Student: This site on a clostridial stage 0 sporulation protein A homolog mixes greasy side chains with charged ones, across helices and a strand. How can a nanobody cover the former without stranding the latter away from water?

The target is: MERCKVMVVDDQLWVRTMLLEALSSSGYLTFGVSNGKDALKMVHQEKPDIALIDMTIPGIDGFTLLAHLKKEKPDVAAIFMSGSSDMEYIDRARREGASGFLVKPFDMEELKSVLEELSTTLDLASRGEDRWEKDSGMGPMIS

The starting nanobody is: QVQLQESGGGLVQAGGSLRLSCAASGNIFRLIIMGWYRQAPGKEREFVAAILFDDNTKYADSVKGRFTISRDNAKNTVYLQMNSLKPEDTAVYYCASRALDYWGQGTQVTVSS

Predicted structure:
Amino acid sequence: MERCKVMVVDDQLWVRTMLLEALSSSGYLTFGVSNGKDALKMVHQEKPDIALIDMTIPGIDGFTLLAHLKKEKPDVAAIFMSGSSDMEYIDRARREGASGFLVKPFDMEELKSVLEELSTTLDLASRGEDRWEKDSGMGPMIS
Amino acid sequence: QVQLQESGGGLVQAGGSLRLSCAASGNIFRLIIMGWYRQAPGKEREFVAAILFDDNTKYADSVKGRFTISRDNAKNTVYLQMNSLKPEDTAVYYCASRALDYWGQGTQVTVSS
């Protein structure tokens, strides 16, 4: 089974490093970028399955970045990370095709659980089979 | 933490319709994917339908064209509209965020012939 590939887009070095280490230790193939230009370059080169995008990246707003990432890889699953729980932001993220929205603060177990559920969904999409039917009676066993 | 509460189950004749509701409370921002699952007597729990954060939907083959999952984000509620019900749809229906291991208590749907 191929491992899910996760790109972390966050301009703060410490946050990016912590996220990459935690997700790598959980079995993801991870890489990080600090800006939108490098995010677009790396999505083209690495074709990540999931992009974790901090909404406060200097120089580009997160929705504009999402639109550009989707142009490069239409099936990329984008999750925004934001300090704001403004429902208008969350609703816009839905309308513009984000796969999730995490309001800070969140702990690493919360993030890992969200990514595990999303990675399951991506497996169904990438294979063209409805894996949801094959998971009947057996959810994730670890909480 | 999240709590899920199903409602809307009951007894219905074959060919009839029911609408199930799943009200979510607590920290709902973690609810990326919501789903419905069902368990008939003597059978394993099976997937029925899911709704993704962007409102894309997935369905089990056995319910496609008859069931519709939807969401009202203002009410933090997920629905399952069940049409053209068959006796084999008889089960306890559960609302869930499966990967986060949040499950409701279930609501009984009984379809009489």

Tutor: We can compare replacements against a reference, the best design so far. All structures and outcomes here are computed, not measured. Numbering runs sequentially along each chain rather than by an antibody scheme.

Student: In CDR3, binder R98 lies against target D135 and G139, forming a salt bridge with D135. Would R98->H bind less well?

Tutor: Yes, less well in the prediction, with no reliable binding arrangement. Histidine is shorter and mostly neutral, so it probably cannot maintain that bridge.

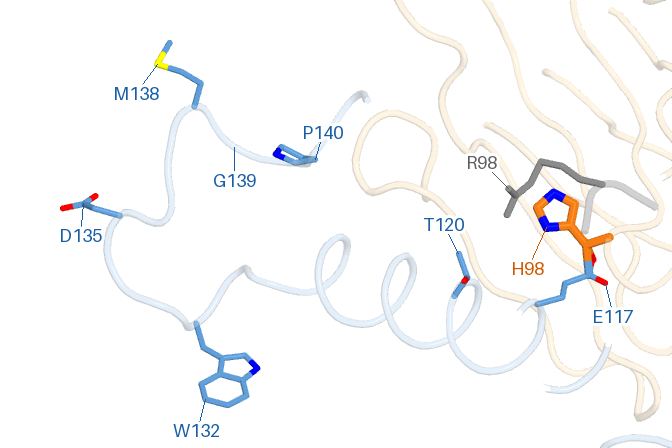
R98->H near target D135 and G139, with the old side chain gray, the new one orange and target residues blue. Dashes in these pictures mark polar contacts in a single prediction; the description keeps to bonds found in a majority of the models.

Student: In CDR2, L52 touches target T121, K58 touches target W132, and F53 nestles among target I90, A93, R94 and A98 through F101. With L52->V/F53->I/K58->S, would binding strengthen?

Tutor: No, predicted binding stays about the same, so the reference stands. V52 reaches target S99, L118 and T121, and S58 meets T121, but I53 keeps only S99 and G100. Gains and losses may cancel.

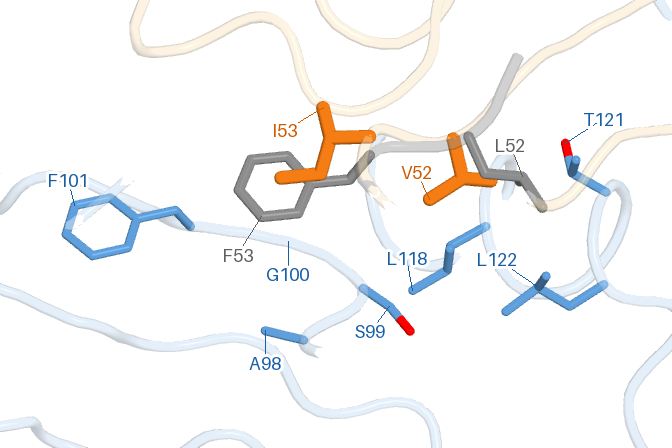
L52->V and F53->I beside target S99, G100, L118 and T121.

Student: Next to that well-surrounded F53, binder D54 rests on target G97. Up, down or flat for F53->L/D54->I?

Tutor: Down, by prediction, and the placement becomes uncertain. Losing the ring or putting a greasy group in place of aspartate could each be responsible.

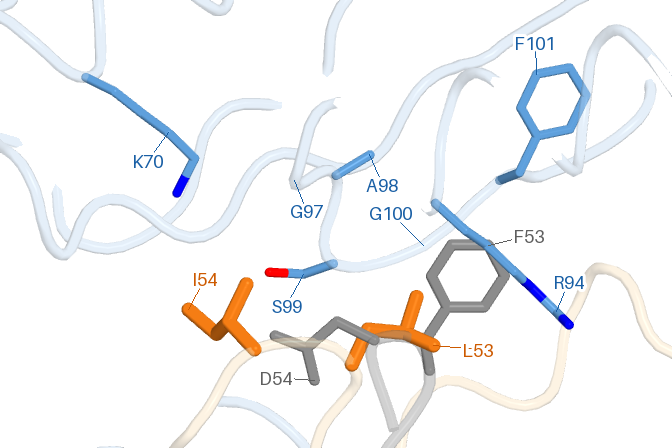
F53->L/D54->I near target R94, G97 and S99.

Student: Back to R98 and its bridge to target D135. Hypothetically, would R98->G make binding worse or better?

Tutor: Worse, as modelled, again without a dependable arrangement. Glycine removes the charge and may loosen the loop. Both failed replacements here give up a long, positive side chain.

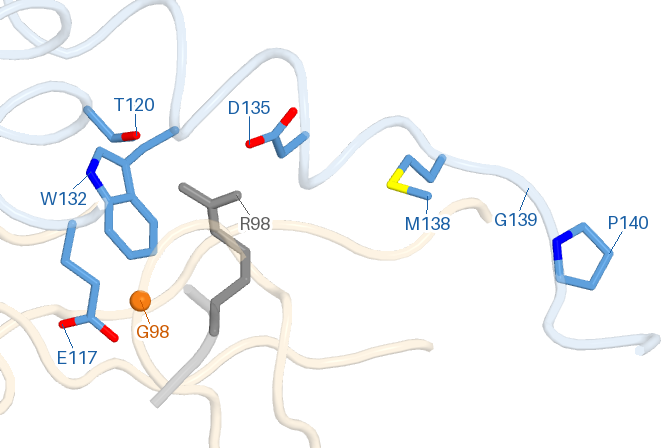
R98->G near target D135 and G139.

Student: Could F53->V alone boost binding, where the ring spans target I90 to F101?

Tutor: No, it likely reduces binding; the prediction finds no convincing fit. Valine probably fills too little of that hollow. Isoleucine was tolerated, but alongside other replacements that may have compensated.

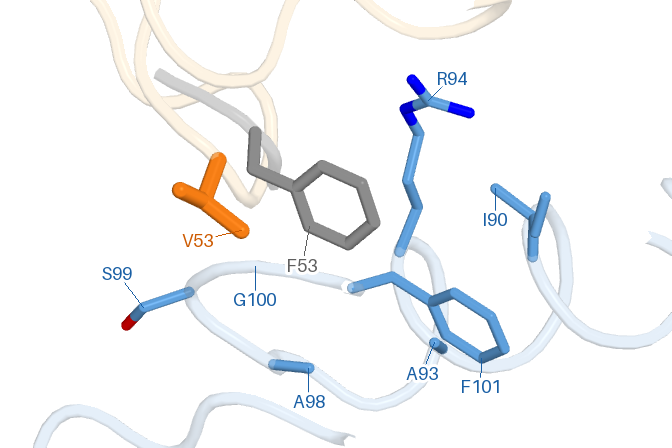
F53->V laid onto the earlier design's pose, among target I90, R94 and F101.

Student: In CDR1, I33 touches target E117, T121 and W132. D54 touches target G97, and L100 in CDR3 touches target S113. Judge I33->S/D54->F/L100->K: does binding drop?

Tutor: Yes, predicted binding drops, with no trustworthy placement. Two hydrophobic side chains turn polar while a small acid turns bulky, so the cause cannot be singled out.

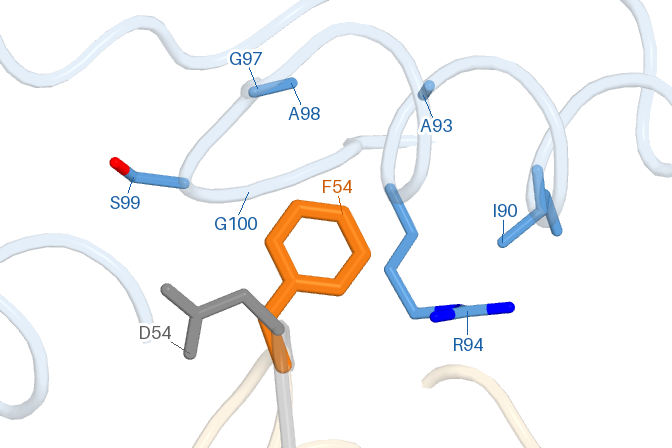
D54->F near target R94, G97 and S99.

Student: F29 in CDR1 lies against target S85, M87, I90 and V103, while R98 bridges to target D135. Would F29->S/R98->K bind less well?

Tutor: No, it is predicted to bind better and becomes the reference. S29 only grazes target I90, F101 and V103, and K98 just brushes E117. These sparse contacts do not explain the gain, and neither replacement can claim it alone.

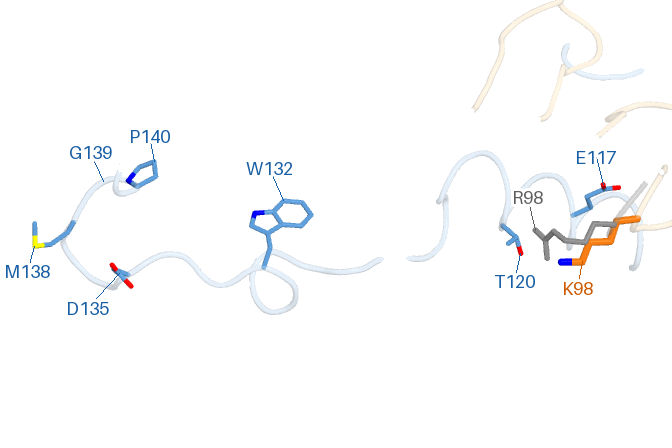
R98->K near target E117 and D135.

Student: L52 now touches target T121 and L122. With L52->V alone, would binding strengthen?

Tutor: Yes, the modelled binding strengthens, and we carry V52 forward. It sits against target S99 and L118. Binder N56 now reaches target L122, while binder K58 hydrogen-bonds to the T120 backbone and pairs with D123. The shorter side chain seems to let CDR2 settle differently against the helix.

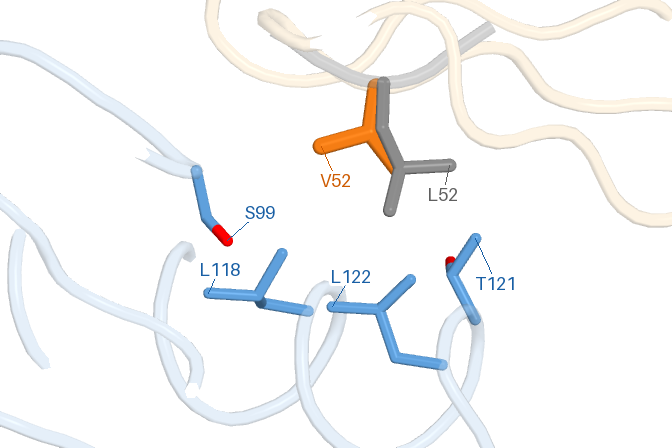
L52->V among target S99, L118, T121 and L122.

Student: L31 has no steady contact, I32 touches target G100, L102 and V114, and L100 now touches target E110. Up, down or flat for L31->F/I32->V/L100->F?

Tutor: Up, in the prediction, so all three enter the reference. F31 lies against target I90 and F101, V32 keeps L102 and V114, and F100 adds V114. Binder F31 and S29 also form backbone-to-backbone hydrogen bonds with target F101 and V103, respectively. CDR1 appears to line up along the strand, satisfying its polar backbone while covering greasy surface, though the credit is shared.

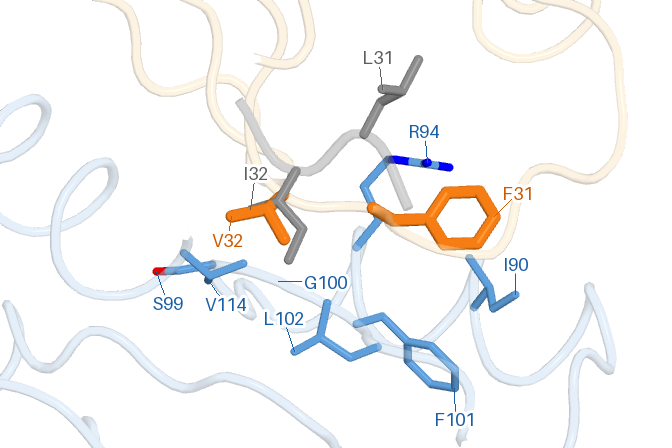
L31->F and I32->V beside target I90, F101, L102 and V114.

Student: R30 touches target L102 and F106, hydrogen-bonds to the V103 and P105 backbone, and pairs with E110. F31 holds target I90 and F101. Would R30->I/F31->I be worse or better?

Tutor: Far worse, as computed. I30 touches only target V103, I31 has no lasting contact, and binder S29 loses its backbone bond. Isoleucine cannot reproduce arginine's polar network or a ring's reach, which plausibly unseats the loop.

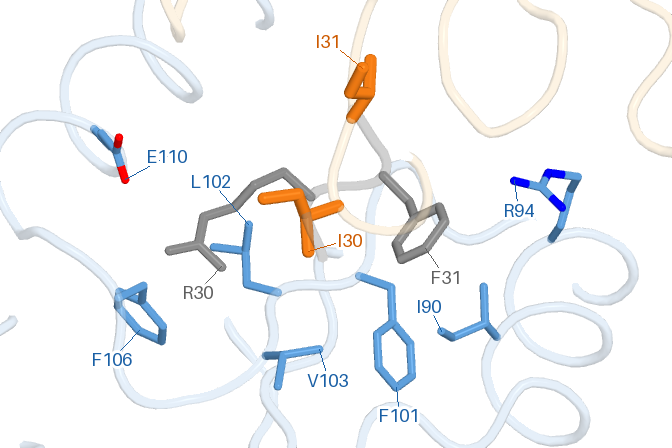
R30->I/F31->I near target I90, F101, V103 and E110.

Student: With R30 holding that network and D54 on target G97, could R30->Y/D54->H boost binding?

Tutor: No, predicted binding falls. H54 touches target G97 through S99 and hydrogen-bonds to the A98 backbone. However, Y30 finds no stable partner, and binder F31 leaves target I90. Losing arginine probably outweighs whatever histidine adds.

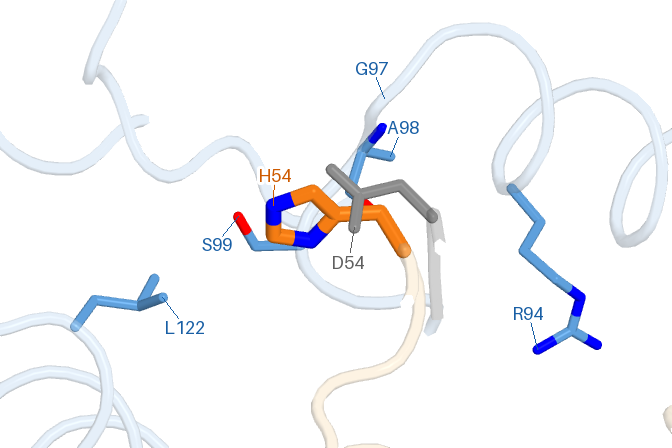
D54->H beside target G97, A98 and S99.

Student: S29 lies against target V103, bonded backbone to backbone, and K98 skims target E117. Does binding drop with S29->D/K98->R?

Tutor: Yes, it drops in the model. R98 still hardly reaches E117. D29 moves to target I90 and bridges to R94, but sits near the like-charged D91. Binder R30 loses its bonds to the target backbone, so the new salt bridge may come at the cost of the loop's alignment.

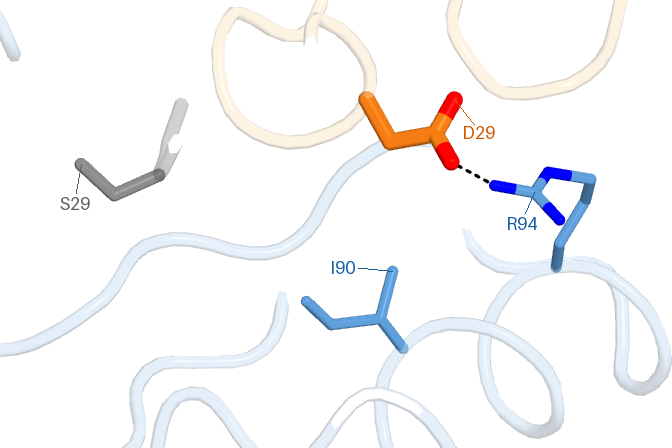
S29->D near target I90 and R94, with the old binder laid onto the new pose.

Student: K58 touches target T121 and bonds with T120 and D123, R30 has its network around target E110, and D54 meets target G97. Would R30->F/D54->V/K58->N bind less well?

Tutor: Yes, far less well by prediction, and no credible arrangement emerges. Removing two salt-bridging side chains together is a plausible cause, though V54 may contribute.

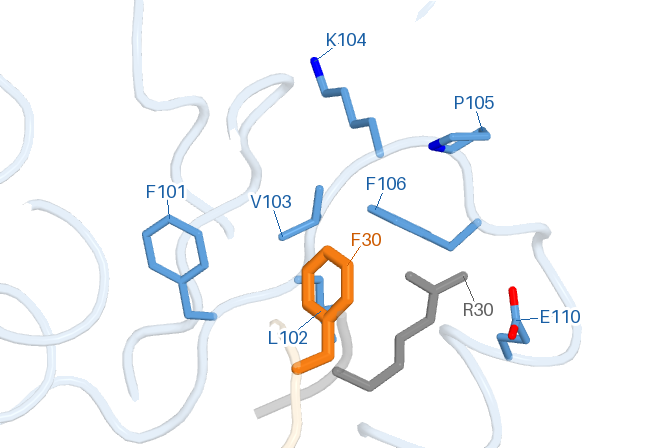
R30->F laid onto the earlier design's pose, near target V103, P105, F106 and E110.

Student: A99 touches target S113 and V114, and its backbone bonds to E117. S29 pairs with target V103, and K98 brushes E117. With S29->A/K98->R/A99->Q, would binding strengthen?

Tutor: No, it is expected to weaken greatly. Q99 hydrogen-bonds to target E110 and R98 leans on E117, but A29 shifts to target M87 and R94. Binder R30 again loses its bonds to the target backbone. The CDR3 additions apparently cannot offset a displaced CDR1.

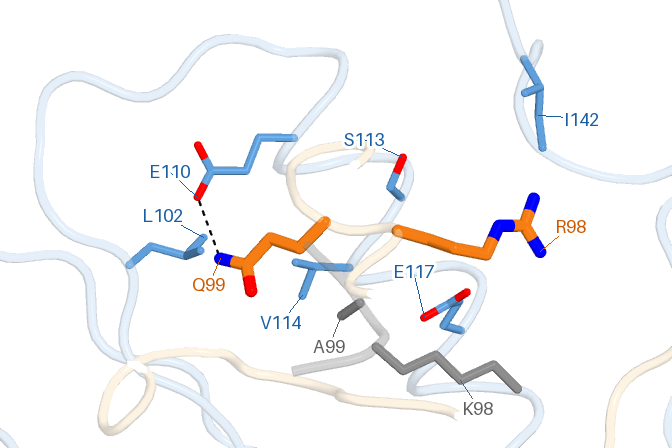
K98->R and A99->Q near target E110, V114 and E117.

Student: S29 sits on target V103, and F100 covers target E110 and V114. Up, down or flat for S29->A/F100->L?

Tutor: Sharply down, in the prediction. L100 keeps only E110, A29's backbone bonds to target R94, and binder R30 lets go of the strand. Every replacement of S29 has accompanied that release, suggesting serine helps position the loop, although none tests it alone.

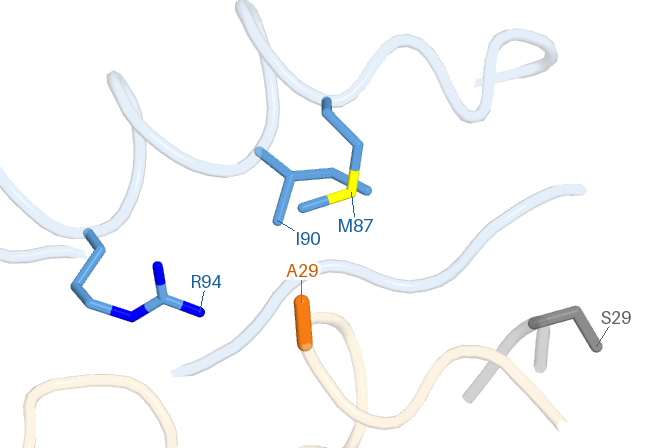
S29->A near target M87, I90 and R94, with the old binder laid onto the new pose.

Student: V52 rests on target S99 and L118. Would V52->L be worse or better?

Tutor: Far worse, as modelled. L52 meets target T121 and L122, and the binder shifts: its S29 leaves target V103 and its R30 leaves L102. One extra carbon in CDR2 thus seems enough to disturb CDR1, consistent with the earlier gain from valine.

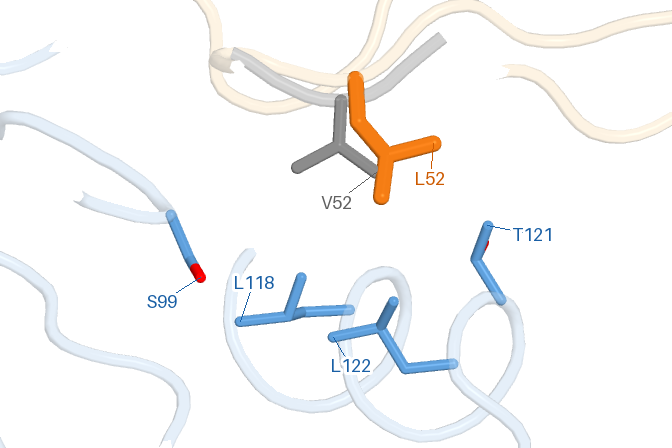
V52->L among target S99, L118, T121 and L122.

Student: Which design comes out best overall?

Tutor: The one carrying F29->S/L31->F/I32->V/L52->V/R98->K/L100->F. It is predicted to bind far better than the start, with a confidently modelled interface.

Its sequence is: QVQLQESGGGLVQAGGSLRLSCAASGNISRFVIMGWYRQAPGKEREFVAAIVFDDNTKYADSVKGRFTISRDNAKNTVYLQMNSLKPEDTAVYYCASKAFDYWGQGTQVTVSS

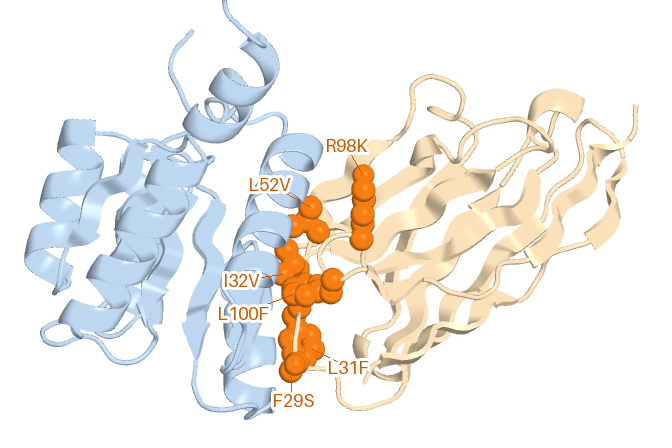
The final complex, with the target pale blue, the binder pale orange and side chains that differ from the start as orange spheres.

Student: So what does this target want from a binder?

Tutor: The predictions favor a CDR1 aligned with target F101 through V103. On the binder, that means serine at 29, an aromatic ring at 31, and arginine at 30 reaching the target's backbone and E110. In CDR2, they favor compact valine at 52 against target L118, phenylalanine at 53 in the hollow by target I90 and R94, and lysine at 58 beside target D123. Binder V32, A99 and F100 cover target V114, and K98 keeps a positive charge, though their individual contributions are less certain.

They argue against leucine at 52, shrinking the ring at 53, uncharged replacements at 30, and new contacts that pull CDR1 off the strand. Much of this rests on combined replacements, and real binding remains unknown.